# Designing a minibinder for bacterial mannose-1-phosphate guanylyltransferase

Target sequence: MKAMLLAAGLGKRLKPITDNLPKPLIEVAGRTLIEHHIARLKAAGFEDIVVNLHHLGDQIKARLGDGSSSGVNIRYSVETELLETGGGVKKALPMLGDSPFLVISADTYLEFDLSRLRKDLPDGMLGLLLMTNNPSHHLKGDYALGDNGMLRPEGKLLTYTGTGILHPDLVRDVSWPMFTLKTVFDEAIRHKKIQGLKHKGYWCDVGTESRLTEVREKLEKSS

Starting binder: SEEEERDKIYRRSYTLYRDLAEEDGSEEEPKLTPLPENPNEPLIFPLKGKEVIFRKKGDKLEVEFRGKTKTVDLNDPNARVKFN

Computed backbone of the complex, before any changes:
């Protein structure tokens, strides 16, 4: 199973830090956010990783190289224009292949056993998304998780962690040159094509200095 | 080519839309509909119960929102629009 790390974001809400440092290279507890994900992928038996690049992508490529120092294989999908998350995944499909793959938003910190996501999707399913309880900055949530394991647009909404299994058909035939994963998730969920799994451990979307401090403090207490 | 012009107009329009949506605190996304083949057809995106409408006018992109119309140079990647 291949994995994709979404690392092409601009990091606008962490400016001025992100003016000269791509968000995935922000460090917590002596590792960059993206290297924390690579370590968890390696431990879960993922060997083939695709990283998309845009904003300050040369720094990311210089830091990670070909992945051999981390015991993995890294390929890069270079985006010369902004494609958003969905467009970035579509551009990377030749590297990801025709089977379901893992996707991870590189601007998150996630404590989860990724080996639990090394599985096929049921026939006709377009994805399985890892969901969590709503953080204080996103009380609305994204999607509800039904008793049958299917995501729904209405109900008691949970927050999408940025981690999940995607089928290539989710994005393959989209004609738009730029689009978000949210756009294709909304459509697929309306057609009952996406499953969910509830995450009970720690997760943070590292989008502000206060949340970055929260992750750093948490990891300090755990050391 | 006409496809390249259509993609340029879409990218510019979508970028302006995302900036406007961010300023309004909206997480709305456009519906996945096929792009118009004719680049002179307007692009229409929802924003907080209203529509943001983008129309190509020569080298300009006309942006209509909340009854107001503003124009940006289609070839200026740094142009921004604000509506009060």
């Amino acid at each position: 199973m291949k994995a994709m790390l979404l690392a092409a974001g601009l990091g606008k809400r962490l400016k001025p830090i992100t003016d000269n440092l791509p968000k995935p290279l922000i460090e917590v507890a002596g590792r960059t956010l993206i290297e924390h994900h690579i370590a968890r992928l390696k431990a879960a038996g993922f060997e083939d990783i695709v990283v998309n690049l845009h904003h300050l992508g040369d720094q990311i490529k210089a830091r990670l190289g070909d992945g051999s120092s981390s015991g993995v294989n890294i390929r890069y999908s270079v985006e010369t224009e902004l494609l958003e998350t969905g467009g970035g995944v579509k551009k990377a499909l030749p590297m990801l292949g025709d089977s379901p793959f893992l996707v991870i938003s590189a601007d998150t910190y996630l404590e989860f056993d990724l080996s639990r996501l090394r599985k096929d999707l049921p026939d006709g399913m377009l994805g399985l998304l890892l969901m969590t309880n709503n953080p204080s900055h996103h009380l609305k949530g994204d999607y509800a998780l039904g008793d049958n394991g299917m995501l729904r647009p209405e109900g008691k909404l949970l927050t999408y962690t940025g981690t999940g299994i995607l089928h290539p058909d989710l994005v393959r035939d989209v004609s738009w040159p730029m689009f978000t994963l949210k756009t294709v998730f909304d459509e697929a969920i309306r057609h009952k094509k996406i499953q969910g799994l509830k995450h009970k451990g720690y997760w943070c979307d590292v989008g502000t200095e206060s949340r970055l401090t929260e992750v750093r403090e948490k990891l300090e207490k755990s050391s | 080519s006409e496809e390249e012009e259509r993609d340029k107009i879409y990218r510019r329009s979508y970028t302006l839309y995302r900036d406007l949506a961010e300023e309004d605190g909206s997480e709305e996304e456009p519906k996945l509909t096929p792009l118009p083949e004719n680049p002179n057809e307007p692009l229409i995106f929802p924003l907080k119960g209203k529509e943001v409408i983008f129309r190509k006018k020569g080298d300009k992109l006309e942006v209509e929102f909340r009854g107001k119309t503003k124009t940006v140079d289609l070839n200026d990647p740094n142009a921004r629009v604000k509506f009060n």

All structures and outcomes here come from computation, so they reflect predicted interfaces rather than measured affinities.

## 1. T33L

What does T33L do in the binder's loop?

Predicted binding is essentially unchanged, and the parent sequence stays. Both threonine and leucine hydrogen-bond to the target's Trp176 through the backbone, a contact that needs no particular side chain.

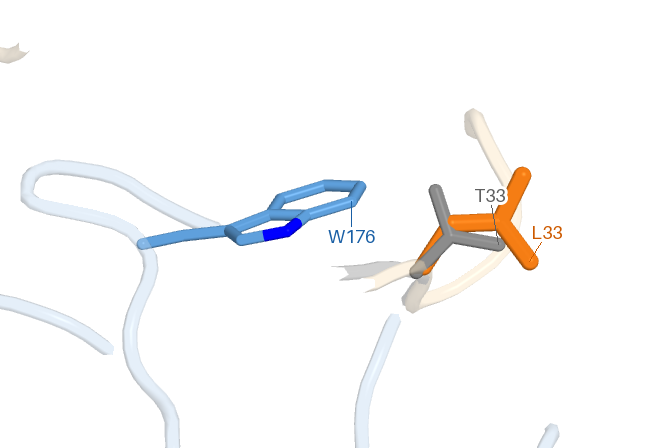
T33L beside Trp176, with the old side chain gray, the new one orange and target residues blue. Only one of the repeated predictions is pictured each time, with dashes for its possible hydrogen bonds; the description keeps to bonds found in a majority of the models.

## 2. Y10N

How does Y10N, in the binder's first helix, affect binding?

The variant is a poorer predicted binder. Tyr10 lies against the target's Trp176, Pro177 and Met178 and hydrogen-bonds to the Met178 backbone. With asparagine, the binder cannot be placed reliably, probably because a small polar group cannot cover this hydrophobic patch.

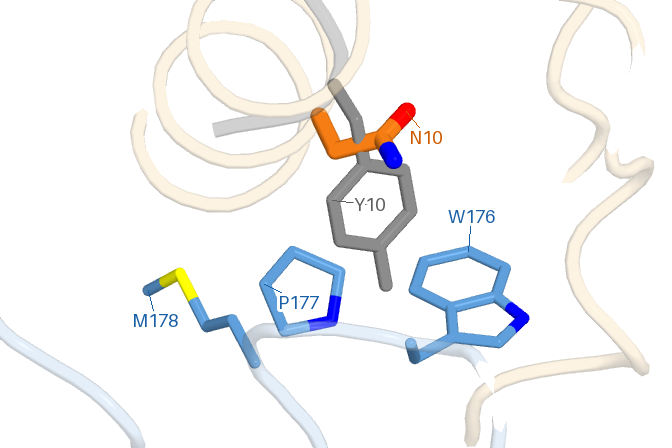
Y10N with the target's Trp176, Pro177 and Met178.

## 3. L32P, E37K and I44K

What happens when L32P, E37K and I44K come together?

They give a predicted gain and are carried forward. In the binder's loop, Leu32 touches the target's Trp176, Thr183 and Val184, whereas Pro32 rests on Thr183 and Glu187. Loop position 37 and strand position 44 make no lasting target contact before or after. Proline may stiffen the loop, but no mutation can be credited alone.

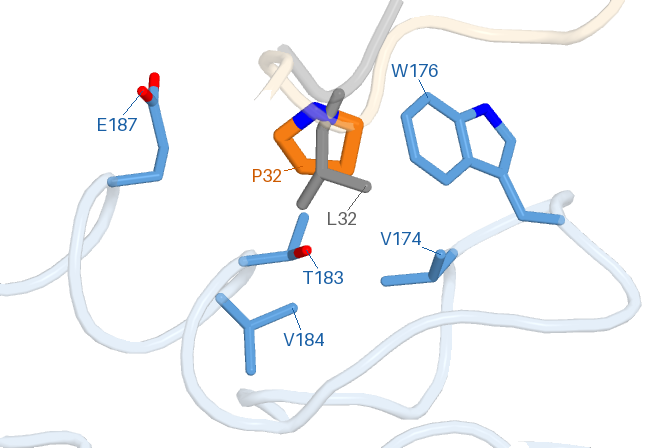
L32P with the target's Val174, Trp176, Thr183, Val184 and Glu187.

## 4. P34H

How does the new parent sequence respond to P34H?

Predicted binding is weaker. The loop's Pro34 only grazes the target's Ser175, and histidine finds no steady partner. The binder shifts, gaining salt bridges elsewhere, but its Glu29 leaves the target's Thr183 and its Pro30 leaves Trp176. Proline may be shaping the loop.

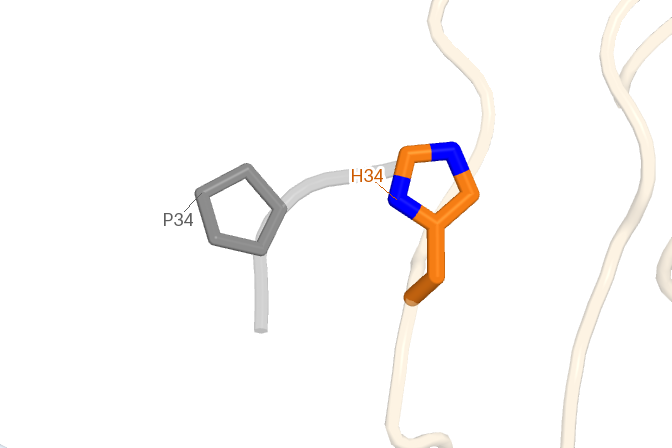
P34H, with the old binder overlaid on the new pose and no target residue near enough to draw.

## 5. E27D

What follows from shortening an acidic loop residue with E27D?

The result is a predicted loss. The binder's Glu27 forms a salt bridge with the target's Lys140, which aspartate seems too short to maintain. The binder also loses hydrogen bonds from Tyr10 to the target's Met178 and from Glu29 to Thr183.

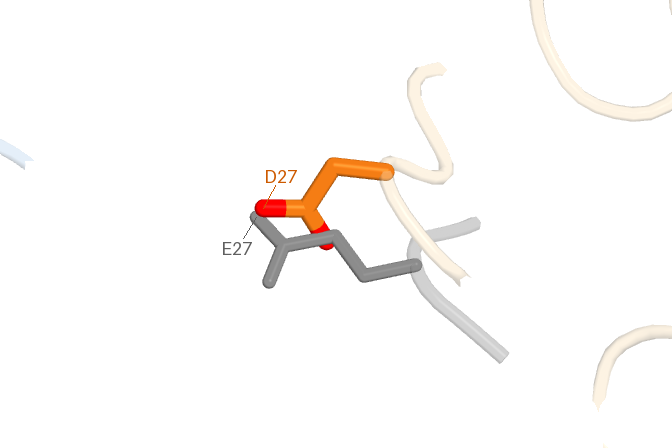
E27D, with the old binder superimposed on the new pose and no target residue within drawing range.

## 6. T33N

What is the effect of T33N?

This variant is a poorer predicted binder. Asparagine keeps the backbone hydrogen bond to the target's Trp176, yet the binder's Glu29 and Pro32 lose hold of the target's Thr183 and Glu187, respectively. The local contact does not explain why.

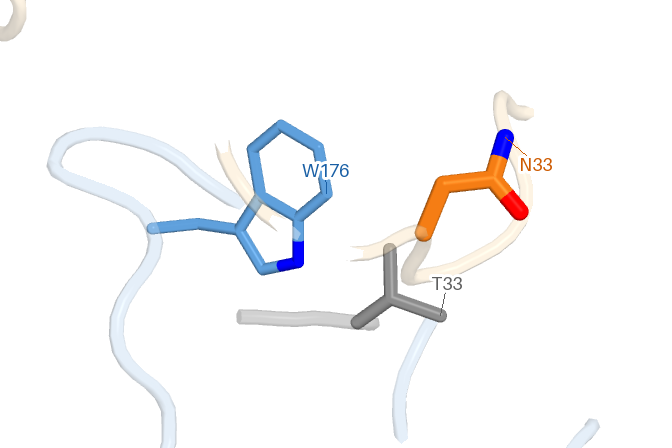
T33N beside the target's Trp176.

## 7. E27D, K31Y and P46E

How do E27D, K31Y and P46E fare as a set?

Predicted binding weakens. Tyr31 removes a positive charge near the target's Arg190, but only brushes that residue, Trp176 and Glu187. Strand position 46 has no stable target contact either way. Asp27 again gives up the salt bridge to the target's Lys140, a plausible contributor since E27D alone is also a predicted loss.

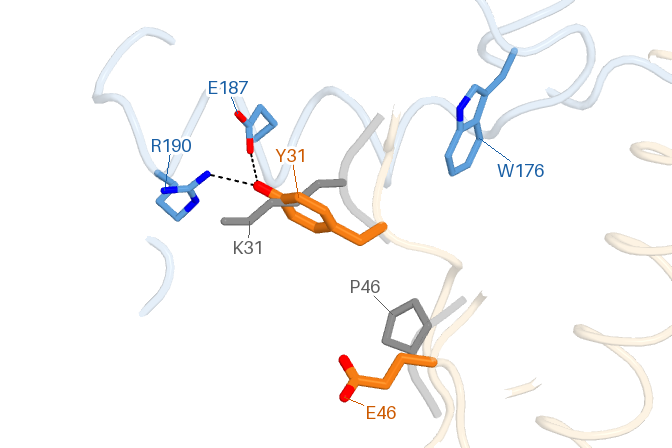
K31Y and P46E with the target's Trp176, Glu187 and Arg190.

## 8. D7Y

What does D7Y do in the first helix?

It brings a predicted loss. Tyrosine touches the target's Pro177 just as aspartate does, but the binder moves. Despite new polar contacts with the target's Glu84, the binder's Tyr10 loses its Trp176 packing and Met178 hydrogen bond. The added bulk may unseat the helix.

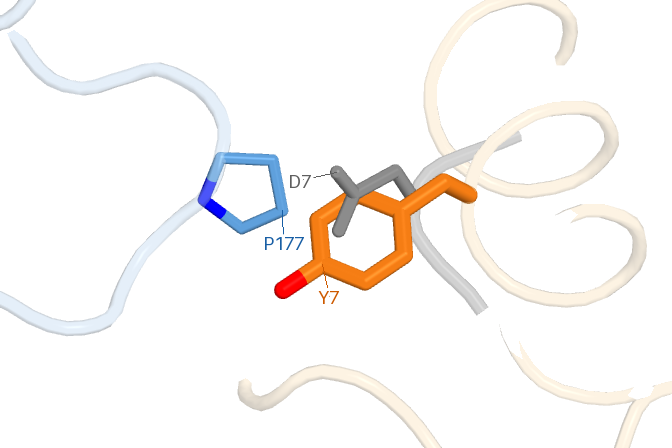
D7Y beside the target's Pro177.

## 9. P30N

How does P30N affect the loop's fit?

Predicted binding is weaker. The binder's Pro30 sits against the target's Trp176, while asparagine makes no persistent contact. The pose changes and the neighboring Glu29 parts from the target's Thr183. Proline probably supplies both a nonpolar surface and a restrained backbone.

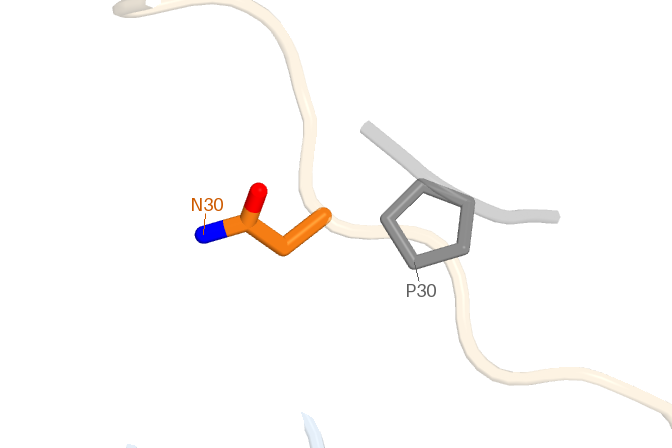
P30N, with the old binder laid over the new pose and no target residue close enough to show.

## 10. Y10F

What happens when Y10F removes the helix tyrosine's hydroxyl?

The variant is a much better predicted binder and becomes the parent sequence. Phe10 gives up the hydrogen bond to the target's Met178 but still covers Trp176, Pro177 and Met178. The binder's Tyr14 now also reaches Trp176, and its Glu27 packs against the target's Lys140. Together with Y10N, this suggests that the ring is what matters and that it settles better without the hydroxyl.

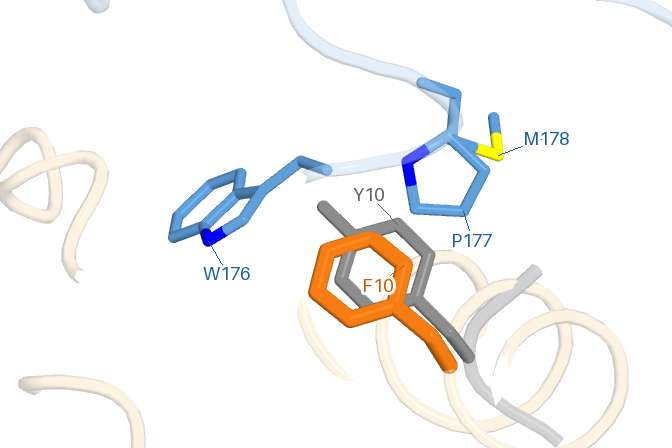
Y10F with the target's Trp176, Pro177 and Met178.

## 11. T33N

What does T33N do with Phe10 in place?

This time it is a predicted gain, and Asn33 is kept. The backbone hydrogen bond to the target's Trp176 persists, and the binder's Tyr14 gains contact with the target's Glu84. The contacts do not readily explain the reversal from variant 6, but a mutation's effect can evidently depend on the surrounding sequence.

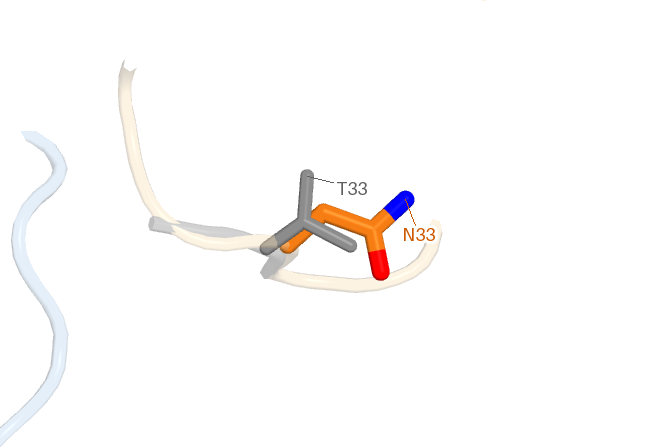
T33N, with no target residue near enough to draw.

## 12. T15V, E29Y and N33H

What is the combined effect of T15V, E29Y and N33H?

Predicted binding is far weaker. In the helix, Val15 packs against the target's Met178, which threonine only skims. His33 adds Trp176 packing and a backbone hydrogen bond to the target's Ser175. However, Glu29 hydrogen-bonds to the target's Thr180 and Thr183, whereas Tyr29 merely leans on Thr180 and Lys182. Losing those bonds may outweigh the additions, though the mutations are not separated here.

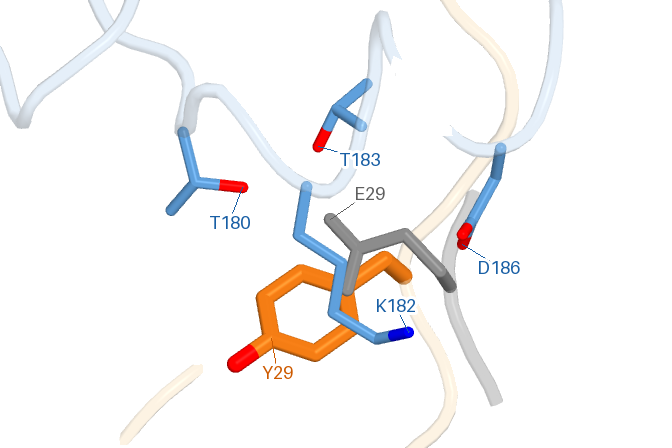
E29Y with the target's Thr180, Lys182, Thr183 and Asp186.

## 13. F45L

How does F45L, in the binder's first strand, fare?

It produces a large predicted loss. Both side chains touch the target's Trp176, but with leucine the binder's Tyr14 leaves the target's Glu84, and its Glu29 loses a hydrogen bond to the Thr183 backbone. The broader aromatic ring may support the interface in a way leucine cannot.

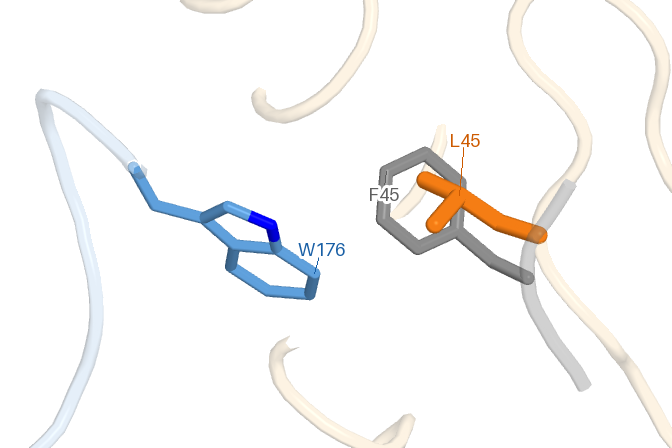
F45L beside the target's Trp176.

## 14. E29K

What does reversing a loop charge with E29K do?

The variant is a far poorer predicted binder. Lys29 scarcely reaches the target's Lys182 and Thr183, and the binder's Phe10 loses contact with the target's Met178. Glutamate can accept hydrogen bonds from Thr180 and Thr183, while lysine cannot and may be repelled by Lys182. Both replacements tried here lose these bonds, suggesting that the carboxylate anchors the loop.

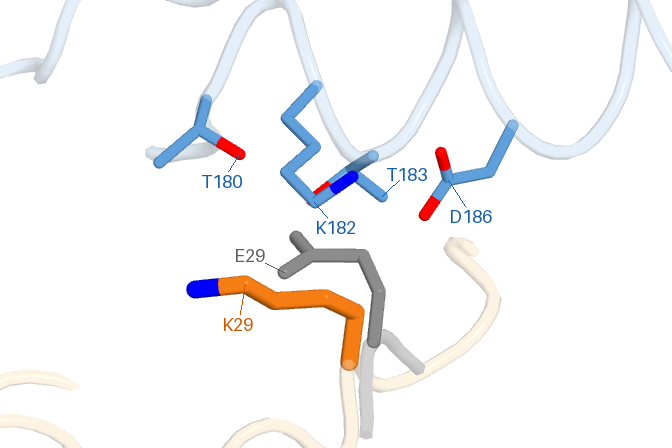
E29K with the target's Thr180, Lys182, Thr183 and Asp186.

## 15. R18D

What follows from R18D in the first helix?

Predicted binding falls sharply. Arg18 only lightly touches the target's Thr180 and Thr183, and aspartate has no steady contact. The binder's Tyr14 also leaves the target's Trp176, and Glu29 loosens its hold on Thr183. An added negative charge may disturb Glu29, although arginine's own slight contacts do not explain so large an effect.

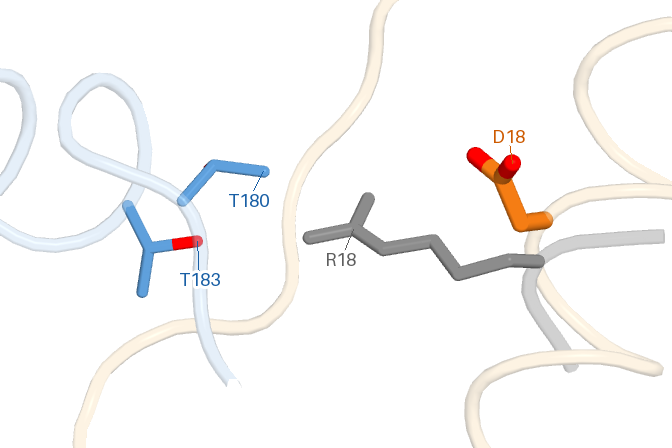
R18D with the target's Thr180 and Thr183.

## 16. L35F

How does a larger loop side chain, L35F, affect binding?

The outcome is a large predicted loss. Phe35 keeps leucine's packing and backbone hydrogen bond with the target's Ser175 and also reaches Trp176 and Pro177. Meanwhile, the binder's Asp7 leaves Pro177, and its Glu29 loses the bond to the target's Thr183 backbone. The ring may crowd the interface despite touching more of it.

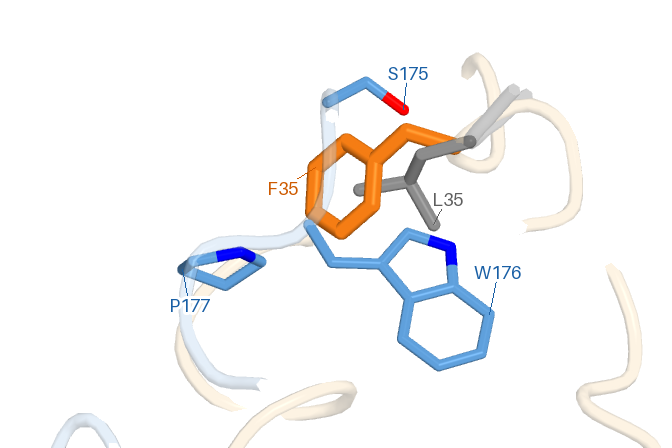
L35F with the target's Ser175, Trp176 and Pro177.

## The resulting design

Variant 11 is the best overall. It carries Y10F, L32P, T33N, E37K and I44K, and is a far better predicted binder than the start, with a confidently modelled interface.

Final sequence: SEEEERDKIFRRSYTLYRDLAEEDGSEEEPKPNPLPKNPNEPLKFPLKGKEVIFRKKGDKLEVEFRGKTKTVDLNDPNARVKFN

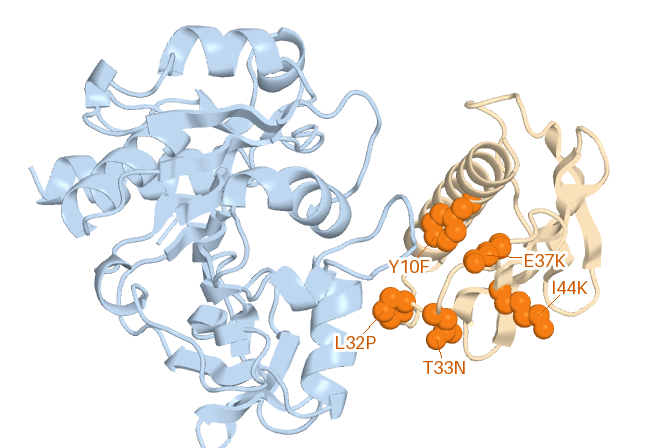
The final complex, with the target pale blue, the binder pale orange and side chains that differ from the start as orange spheres.

## What this target wants

The predictions favor covering the target's Trp176, Pro177 and Met178 loop with the binder's Phe10, supported by Tyr14, Pro30 and Phe45. The binder's Arg11 also packs there and forms a salt bridge with the target's Glu81, while Asn33 and Leu35 make backbone hydrogen bonds to Trp176 and Ser175.

Beside this patch, they favor glutamate at binder position 29 for the target's Thr180 and Thr183, and at position 27 to reach Lys140. The binder's Pro32, introduced only in combination, rests against the target's Thr183 and Glu187. Arg18 and Pro34 appear worth keeping despite their slight contacts.

The predictions disfavor aromatic bulk at binder positions 7 and 35, small polar groups at 10 and 30, leucine at 45, a shorter acid at 27, and charge reversal at 18 or 29. New contacts tend not to pay when they come at the cost of Glu29's hold on the target's Thr183.